Substitutions in a minibinder against a DUF1284 protein

The target is a DUF1284 domain-containing protein from a Thermoprotei archaeon, possibly a single domain of it.

Target sequence: MARLRGHHLICLHFFKPEALGEAFASKARHVLSRLESGEPIIVVDDADEVCSACPYLRGDECAYSEGAEEEIKAMDRDALKLLGLEKGAVTTWSYVKEKVSNVIGEWRSKYCSECEWNKSCFGA

Starting binder, 90 residues: SLFKKLSKKELKKIIKELEKLAKEEKDFDKMVKKLSDIVTKIFASPAQIQSLMHAIKQVAKMPDEETRFEYIREILEVIIRRLKKKLKKQ

The predicted pose of the binder on its target:
Amino acid sequence: MARLRGHHLICLHFFKPEALGEAFASKARHVLSRLESGEPIIVVDDADEVCSACPYLRGDECAYSEGAEEEIKAMDRDALKLLGLEKGAVTTWSYVKEKVSNVIGEWRSKYCSECEWNKSCFGA
Amino acid sequence: SLFKKLSKKELKKIIKELEKLAKEEKDFDKMVKKLSDIVTKIFASPAQIQSLMHAIKQVAKMPDEETRFEYIREILEVIIRRLKKKLKKQ
């Protein structure tokens, strides 16, 4: 069963994983391939399998910037609220994808306008 | 919360039923039917029921029988663990 944190349930539908280097891209493609095949997802609130290959991971926390992990945990909680999911829920990639289409506008307004990967995820 | 408010007695009964299902049921279709019936009765919201039922349905479509059993048993273990945590909290 794939483990995914809240903001990955939204962002990985759009994110170009090459942006974080080949190790991250290889891991993310592997996880996404499993999700596309229908492997169930358990919703977690910590570093997940995708995080394990992130260049910013230090121990069990994101070190992208000072205080980053607390900000990411807040994003995770917001993502779950938008998707109608809770920590420990079981879901699928296709179920989440359908829900994301309904909430992506609110998500982009709150988190993507200042995100450095905005153009990569959404084009132009 | 994932689950409806359930009495301590109800939680114990459901946990025992799910543990028996995970350990003893050898017919995949019967396992799925019994799990699905329990899910619709104990989960707190329609959205959480829909999400989990979608996962069960996708697993049921997988071509490899061992993989289907493995994922359904993992789903059962997740539900059992969360119910046990809820029971302890009461």

The site spans the target's Met1, the stretch from Ser37 to Ile42, and a loop and strand from Gly84 to Thr92 that lead into a helix bearing Ser94, Tyr95 and Lys99. The binder faces it mainly with helices 3 and 4. Every structure, gain, loss and tie described here is a computational estimate rather than a measurement. Each step substitutes binder residues in the working design, the best so far, and is compared with it.

1. Gln50 goes to Trp and Glu74 to His. Gln50, in helix 3, rests against target Tyr95, while Glu74, in helix 4, touches target Met1 and hydrogen-bonds to its backbone. The pair is predicted to be deleterious and is dropped. Trp50 hardly reaches Tyr95, and His74 keeps the packing without the hydrogen bond. Either loss could be responsible.

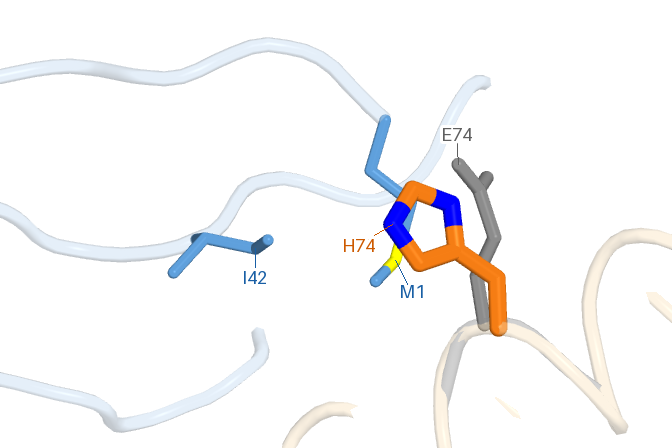
Glu74 to His beside target Met1 and Ile42, with the old side chain gray, the new one orange and target residues blue. Dashes in these pictures mark polar contacts in a single prediction; a bond that most other predictions lack is treated as absent in the text.

2. Ala47 goes to Asn and Tyr71 to Phe. Ala47, in helix 3, grazes target Gly84 and Tyr95; Tyr71, in helix 4, lies on target Glu39 and Pro40 and hydrogen-bonds to Glu39. The modelled interface improves, and both substitutions are carried forward. Asn47 makes a hydrogen bond to Tyr95 through its backbone, and Phe71 preserves the ring packing. The hydroxyl appears dispensable, though the credit cannot be divided.

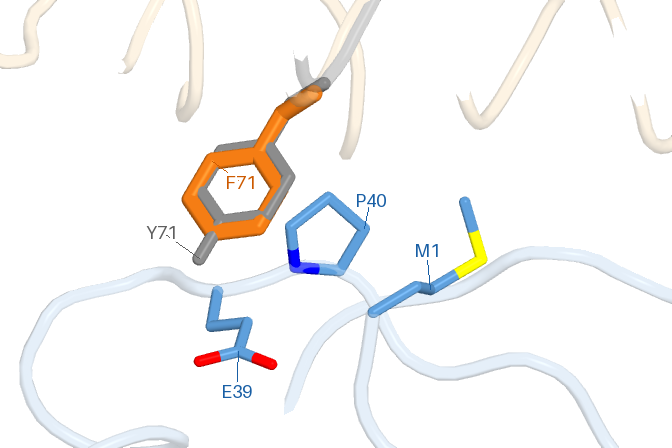
Tyr71 to Phe, with target Met1, Glu39 and Pro40.

3. The substitutions are Leu2 to Met, Ala55 to Gly, Glu74 to Asp and Ile75 to Met. Leu2 touches target Ala89 and bonds through its backbone to Glu86, and Ala55 sits lightly against the target near Thr91. Glu74 bonds to target Met1, and Ile75 covers Met1 and Val90. This variant is predicted to bind far worse and is discarded. Met2 and Gly55 make only glancing contact, Asp74 loses the hydrogen bond, and Met75 shifts toward Pro40. Bonds to target Glu86 disappear, and glycine may also destabilize helix 3, so several causes are plausible.

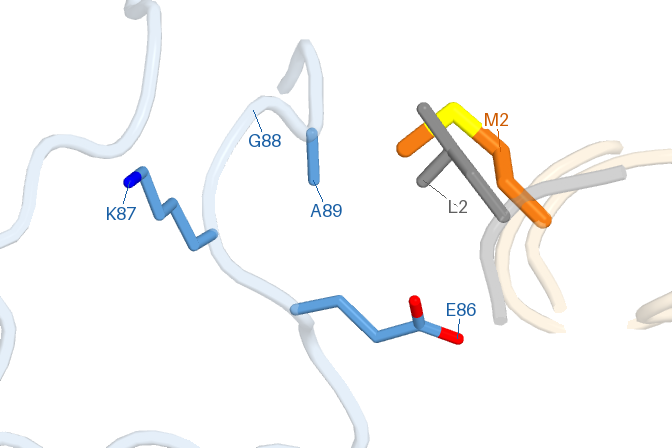
Leu2 to Met, with target Glu86, Lys87, Gly88 and Ala89.

4. Asp37 goes to Glu and Ser51 to Pro. Asp37, in helix 2, has no lasting target contact. Ser51, in helix 3, hydrogen-bonds to target Thr91 and the Val90 backbone and touches Tyr95. The change is predicted to be beneficial, and both enter the working design. Glu37 stays off the interface, while Pro51 nestles against Leu85, Thr91 and Tyr95. Nonpolar packing probably outweighs the lost hydrogen bonds, although Pro51 is not tested alone.

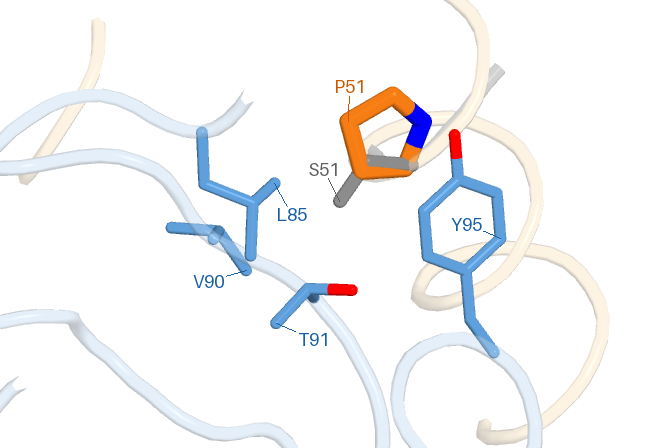
Ser51 to Pro, with target Leu85, Val90, Thr91 and Tyr95.

5. Ile42 goes to Val and Leu52 to Thr. Binder Ile42, in helix 2, makes no steady contact; Leu52, in helix 3, leans on target Val90, and their backbones share a hydrogen bond. The pair is predicted to be neutral and is not kept. Thr52 retains that bond and trades the packing for another bond to the Val90 backbone, perhaps an even exchange.

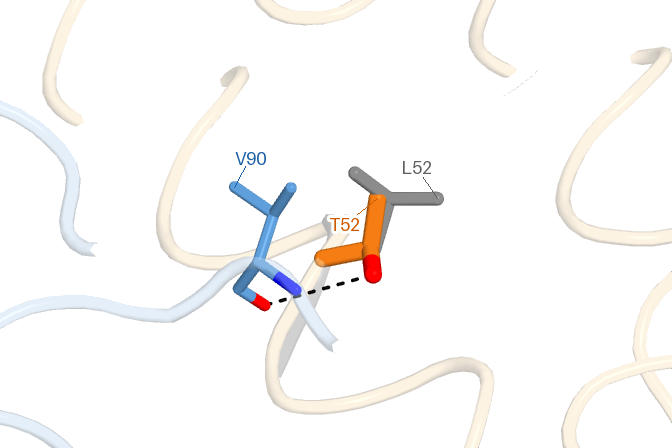
Leu52 to Thr, with target Val90.

6. Leu52 to Thr is paired with Lys26 to Arg, in a loop with no stable target contact. Leu52 again starts against target Val90. The modelled interface holds level, and the working design stands. Thr52 shows only the bond between backbones this time, so its extra hydrogen bond seems unnecessary for a tie.

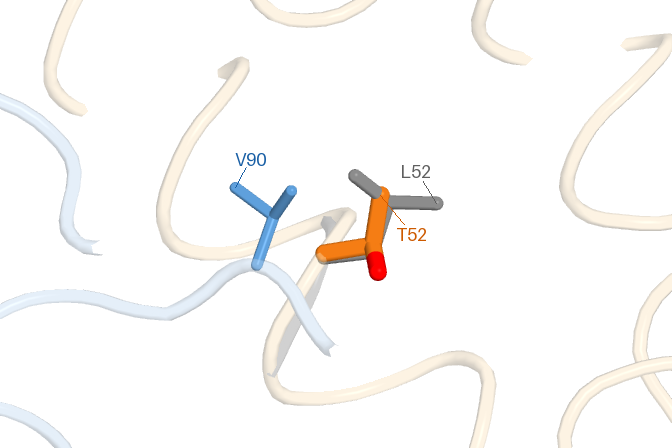
Leu52 to Thr, next to target Val90.

7. Lys9 to Arg, in helix 1 and off the interface, accompanies Leu52 to Thr at target Val90. Binding is predicted to stay about the same, and neither is adopted. Arg9 conserves the charge and finds no partner, while the backbone bond at position 52 persists.

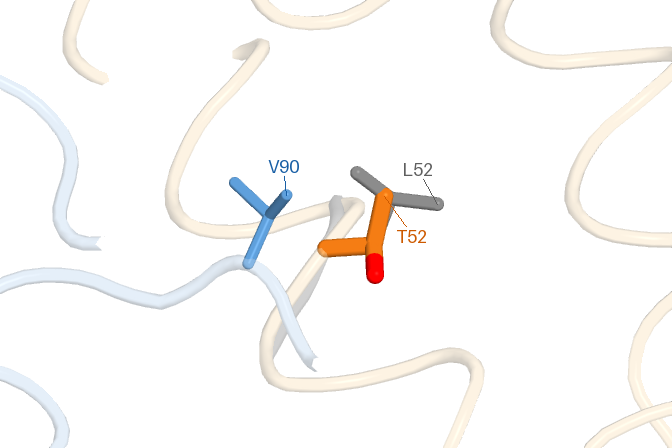
Leu52 to Thr, facing target Val90.

8. Leu52, on target Val90, goes to Thr, and Asp64, a loop residue without steady contact, goes to Ser. The substitutions are predicted to be harmless but bring no gain, so both are left out. Ser64 remains uninvolved and Thr52 keeps the backbone bond, which may matter more than leucine's packing.

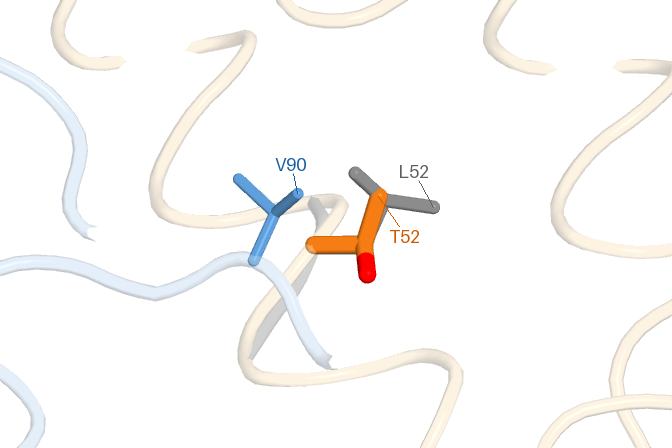
Leu52 to Thr, shown with target Val90.

9. Ala55 goes to Leu and Phe71 to Lys. Ala55, in helix 3, now fits against target Thr91, and Phe71 covers target Glu39 and Pro40. The pair is predicted to be very harmful and is rejected. The binder no longer has a reliable modelled placement, so new contacts cannot be read. Leucine may be too large for alanine's space, and lysine removes the ring.

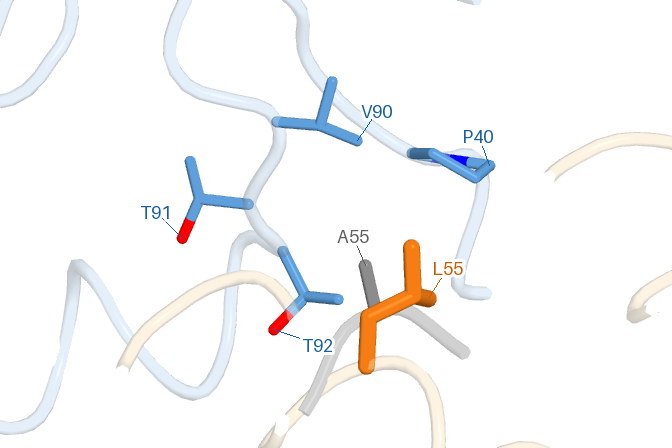
Ala55 to Leu, with target Pro40, Val90, Thr91 and Thr92.

10. Gln48 goes to Ile and Lys89 to Ala. Gln48, in helix 3, now only brushes target Glu86, and Lys89, in helix 4, has no regular partner. The effect is predicted to be neutral, leaving the working design unchanged. Ile48 packs against target Glu86 and Ala89, but binder Val78 loses touch with target Val90, which may offset it.

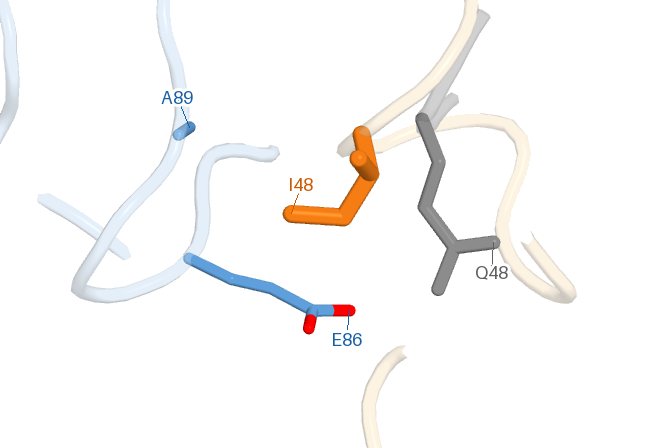
Gln48 to Ile, with target Glu86 and Ala89.

11. The substitutions are Gln48 to Ile, Pro51 to Ala, Gln58 to Thr and Arg82 to Asn. Gln48 skims target Glu86, and Pro51 meets Leu85, Thr91 and Tyr95. Gln58, in helix 3, touches target Gly38 and Thr92 and bonds to Ser94; Arg82, in helix 4, lies on target Gly88 and bonds to its backbone. The variant is predicted to bind better and becomes the working design. Ile48 spreads over Leu85, Glu86 and Ala89, Ala51 keeps Thr91 and Tyr95, Thr58 keeps Gly38, and Asn82 preserves the Gly88 bond. Binder Leu2 regains its bond to Glu86. Smaller side chains may let the helices settle better, but no substitution is isolated.

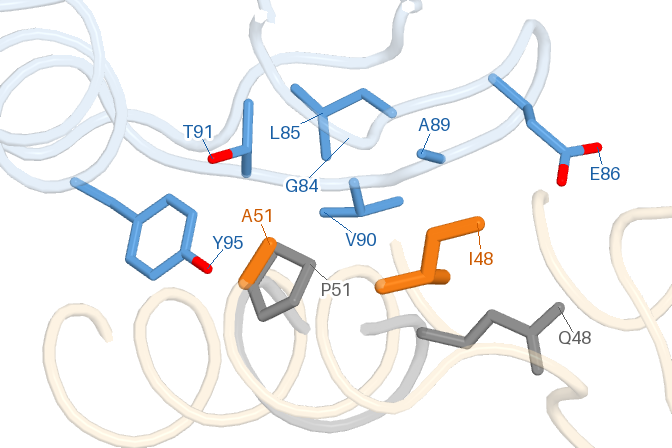
Pro51 to Ala and Gln48 to Ile, with target Leu85, Glu86, Ala89, Thr91 and Tyr95.

12. Met31 goes to Val, Ile48 to Met, Gln50 to Glu and Leu52 to Thr. Met31, in helix 2, is off the interface. Ile48 covers target Leu85, Glu86 and Ala89, Gln50 touches and bonds to Tyr95, and Leu52 rests on Val90. The modelled interface neither improves nor deteriorates, and the set is not retained. Glu50 holds Tyr95 and adds a salt bridge to target Lys99, while Met48 gives up Ala89 and Thr52 the Val90 packing. These effects may cancel.

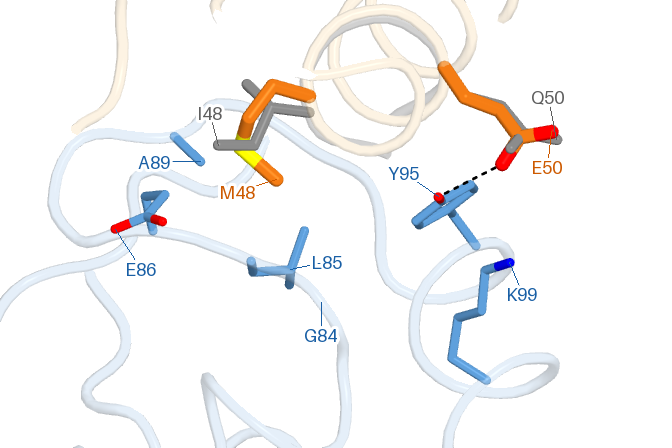
Ile48 to Met and Gln50 to Glu, with target Leu85, Glu86, Ala89, Tyr95 and Lys99.

13. Phe71 goes to Asp and Val78 to Met, both in helix 4. Phe71 lies over target Glu39 and Pro40, and Val78 against target Met1 and Ile42. Binding is predicted to be much worse, and the pair is dropped. No dependable bound arrangement emerges. Aspartate could repel Glu39, and methionine could crowd a spot that suits valine.

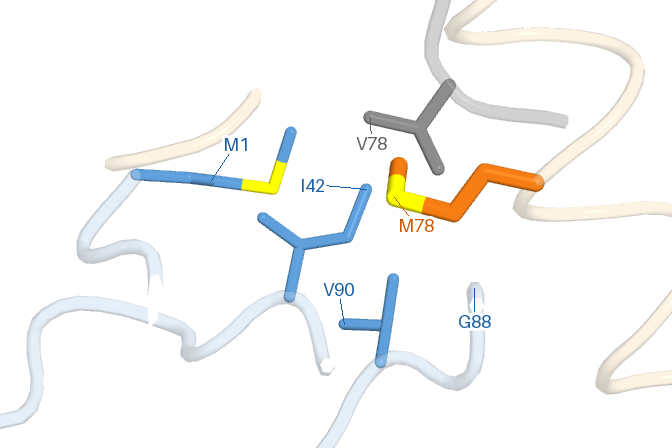
Val78 to Met, with target Met1, Ile42, Gly88 and Val90.

14. Phe43, a loop residue with no steady contact, goes to Tyr, and Ala51, against target Thr91 and Tyr95, returns to Pro. This is predicted to be neutral and is not carried forward. Pro51 reaches Leu85 again, while binder Leu2 loses its bond to target Glu86. Either compact nonpolar residue seems to suit position 51.

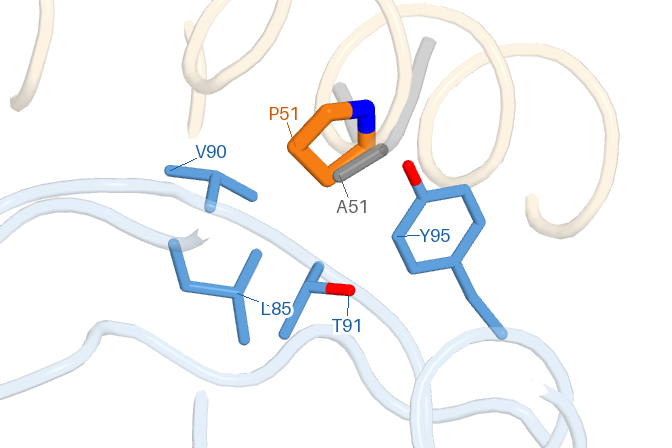
Ala51 to Pro, with target Leu85, Val90, Thr91 and Tyr95.

15. Gln50 goes to Gly and Ala51 to Asp. Both touch target Tyr95, Gln50 with a hydrogen bond, and Ala51 also meets Thr91. The modelled interface deteriorates, so the working design stays. Gly50 all but loses Tyr95. Asp51 bonds to Thr91 and forms a salt bridge with Lys99, but binder Ile48 leaves target Glu86 and Ala89. Lost packing, a more flexible helix or a partly buried charge could outweigh the new bonds.

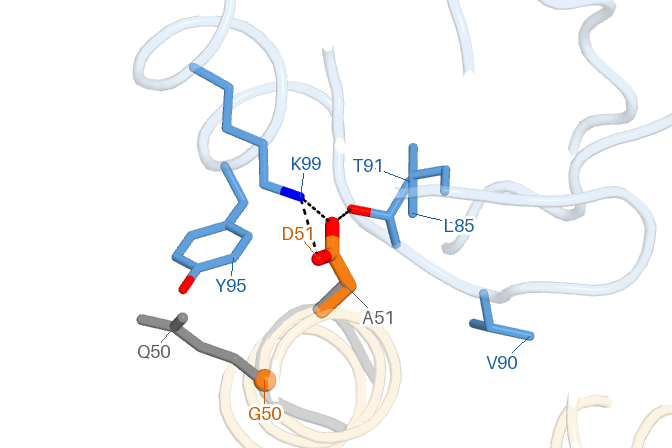
Ala51 to Asp and Gln50 to Gly, with target Leu85, Thr91, Tyr95 and Lys99.

16. Phe71, on target Glu39 and Pro40, goes to Lys, and Asn82, bonded to the target Gly88 backbone, returns to Arg. The pair is predicted to be harmless, without gain, and is not kept. Lys71 makes only faint contact, and Arg82 packs against target Lys87 and Gly88 despite the nearby like charge. The contacts do not explain the tie well. Tolerance of Lys71 here points to Leu55 as the likelier problem in step 9, though the backgrounds differ.

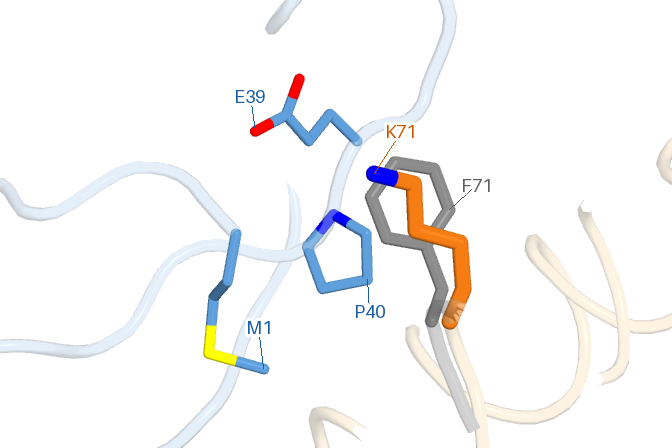
Phe71 to Lys, with target Met1, Glu39 and Pro40.

The best design comes from step 11. It carries Glu37, Asn47, Ile48, Ala51, Thr58, Phe71 and Asn82, has a confidently modelled interface, and is predicted to bind far better than the start.

Final binder: SLFKKLSKKELKKIIKELEKLAKEEKDFDKMVKKLSEIVTKIFASPNIIQALMHAIKTVAKMPDEETRFEFIREILEVIIRNLKKKLKKQ

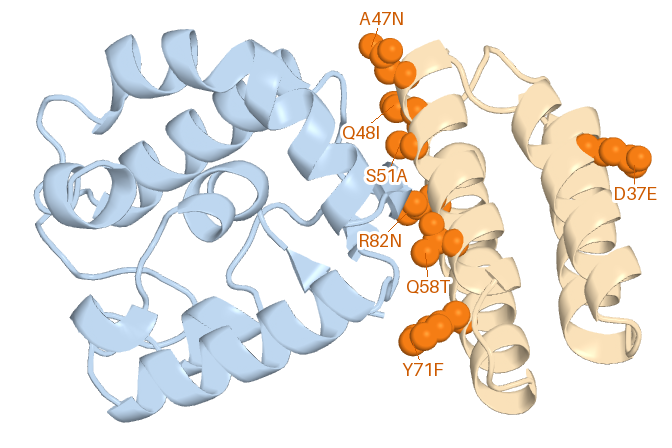
The final complex, with the target pale blue, the binder pale orange and side chains that differ from the start as orange spheres.

The predictions favor compact, largely nonpolar side chains along binder helix 3: Ile or Met at 48 against target Leu85 and Glu86, Ala or Pro at 51 against Thr91 and Tyr95, and Ala at 55 against Thr91. Gln or Glu at 50 engages target Tyr95, and Leu or Thr at 52 keeps the backbone bond to Val90. Binder His54 bonds to target Thr92, and Leu2 to Glu86.

On helix 4, they favor Phe71 over target Glu39 and Pro40, though Lys can be tolerated, with Glu74 bonding to the Met1 backbone. Ile75 and Val78 cover the target's nonpolar Met1, Pro40, Ile42 and Val90, and Asn or Arg at 82 reaches Gly88.

The substitutions to avoid, each seen only in combination, are Trp or Gly at 50, Asp at 51 or 71, Gly or Leu at 55, His or Asp at 74, and Met at 2, 75 or 78. Neither variant with a new salt bridge to target Lys99 is predicted to bind better, so the predictions favor preserving close packing over adding charge pairs.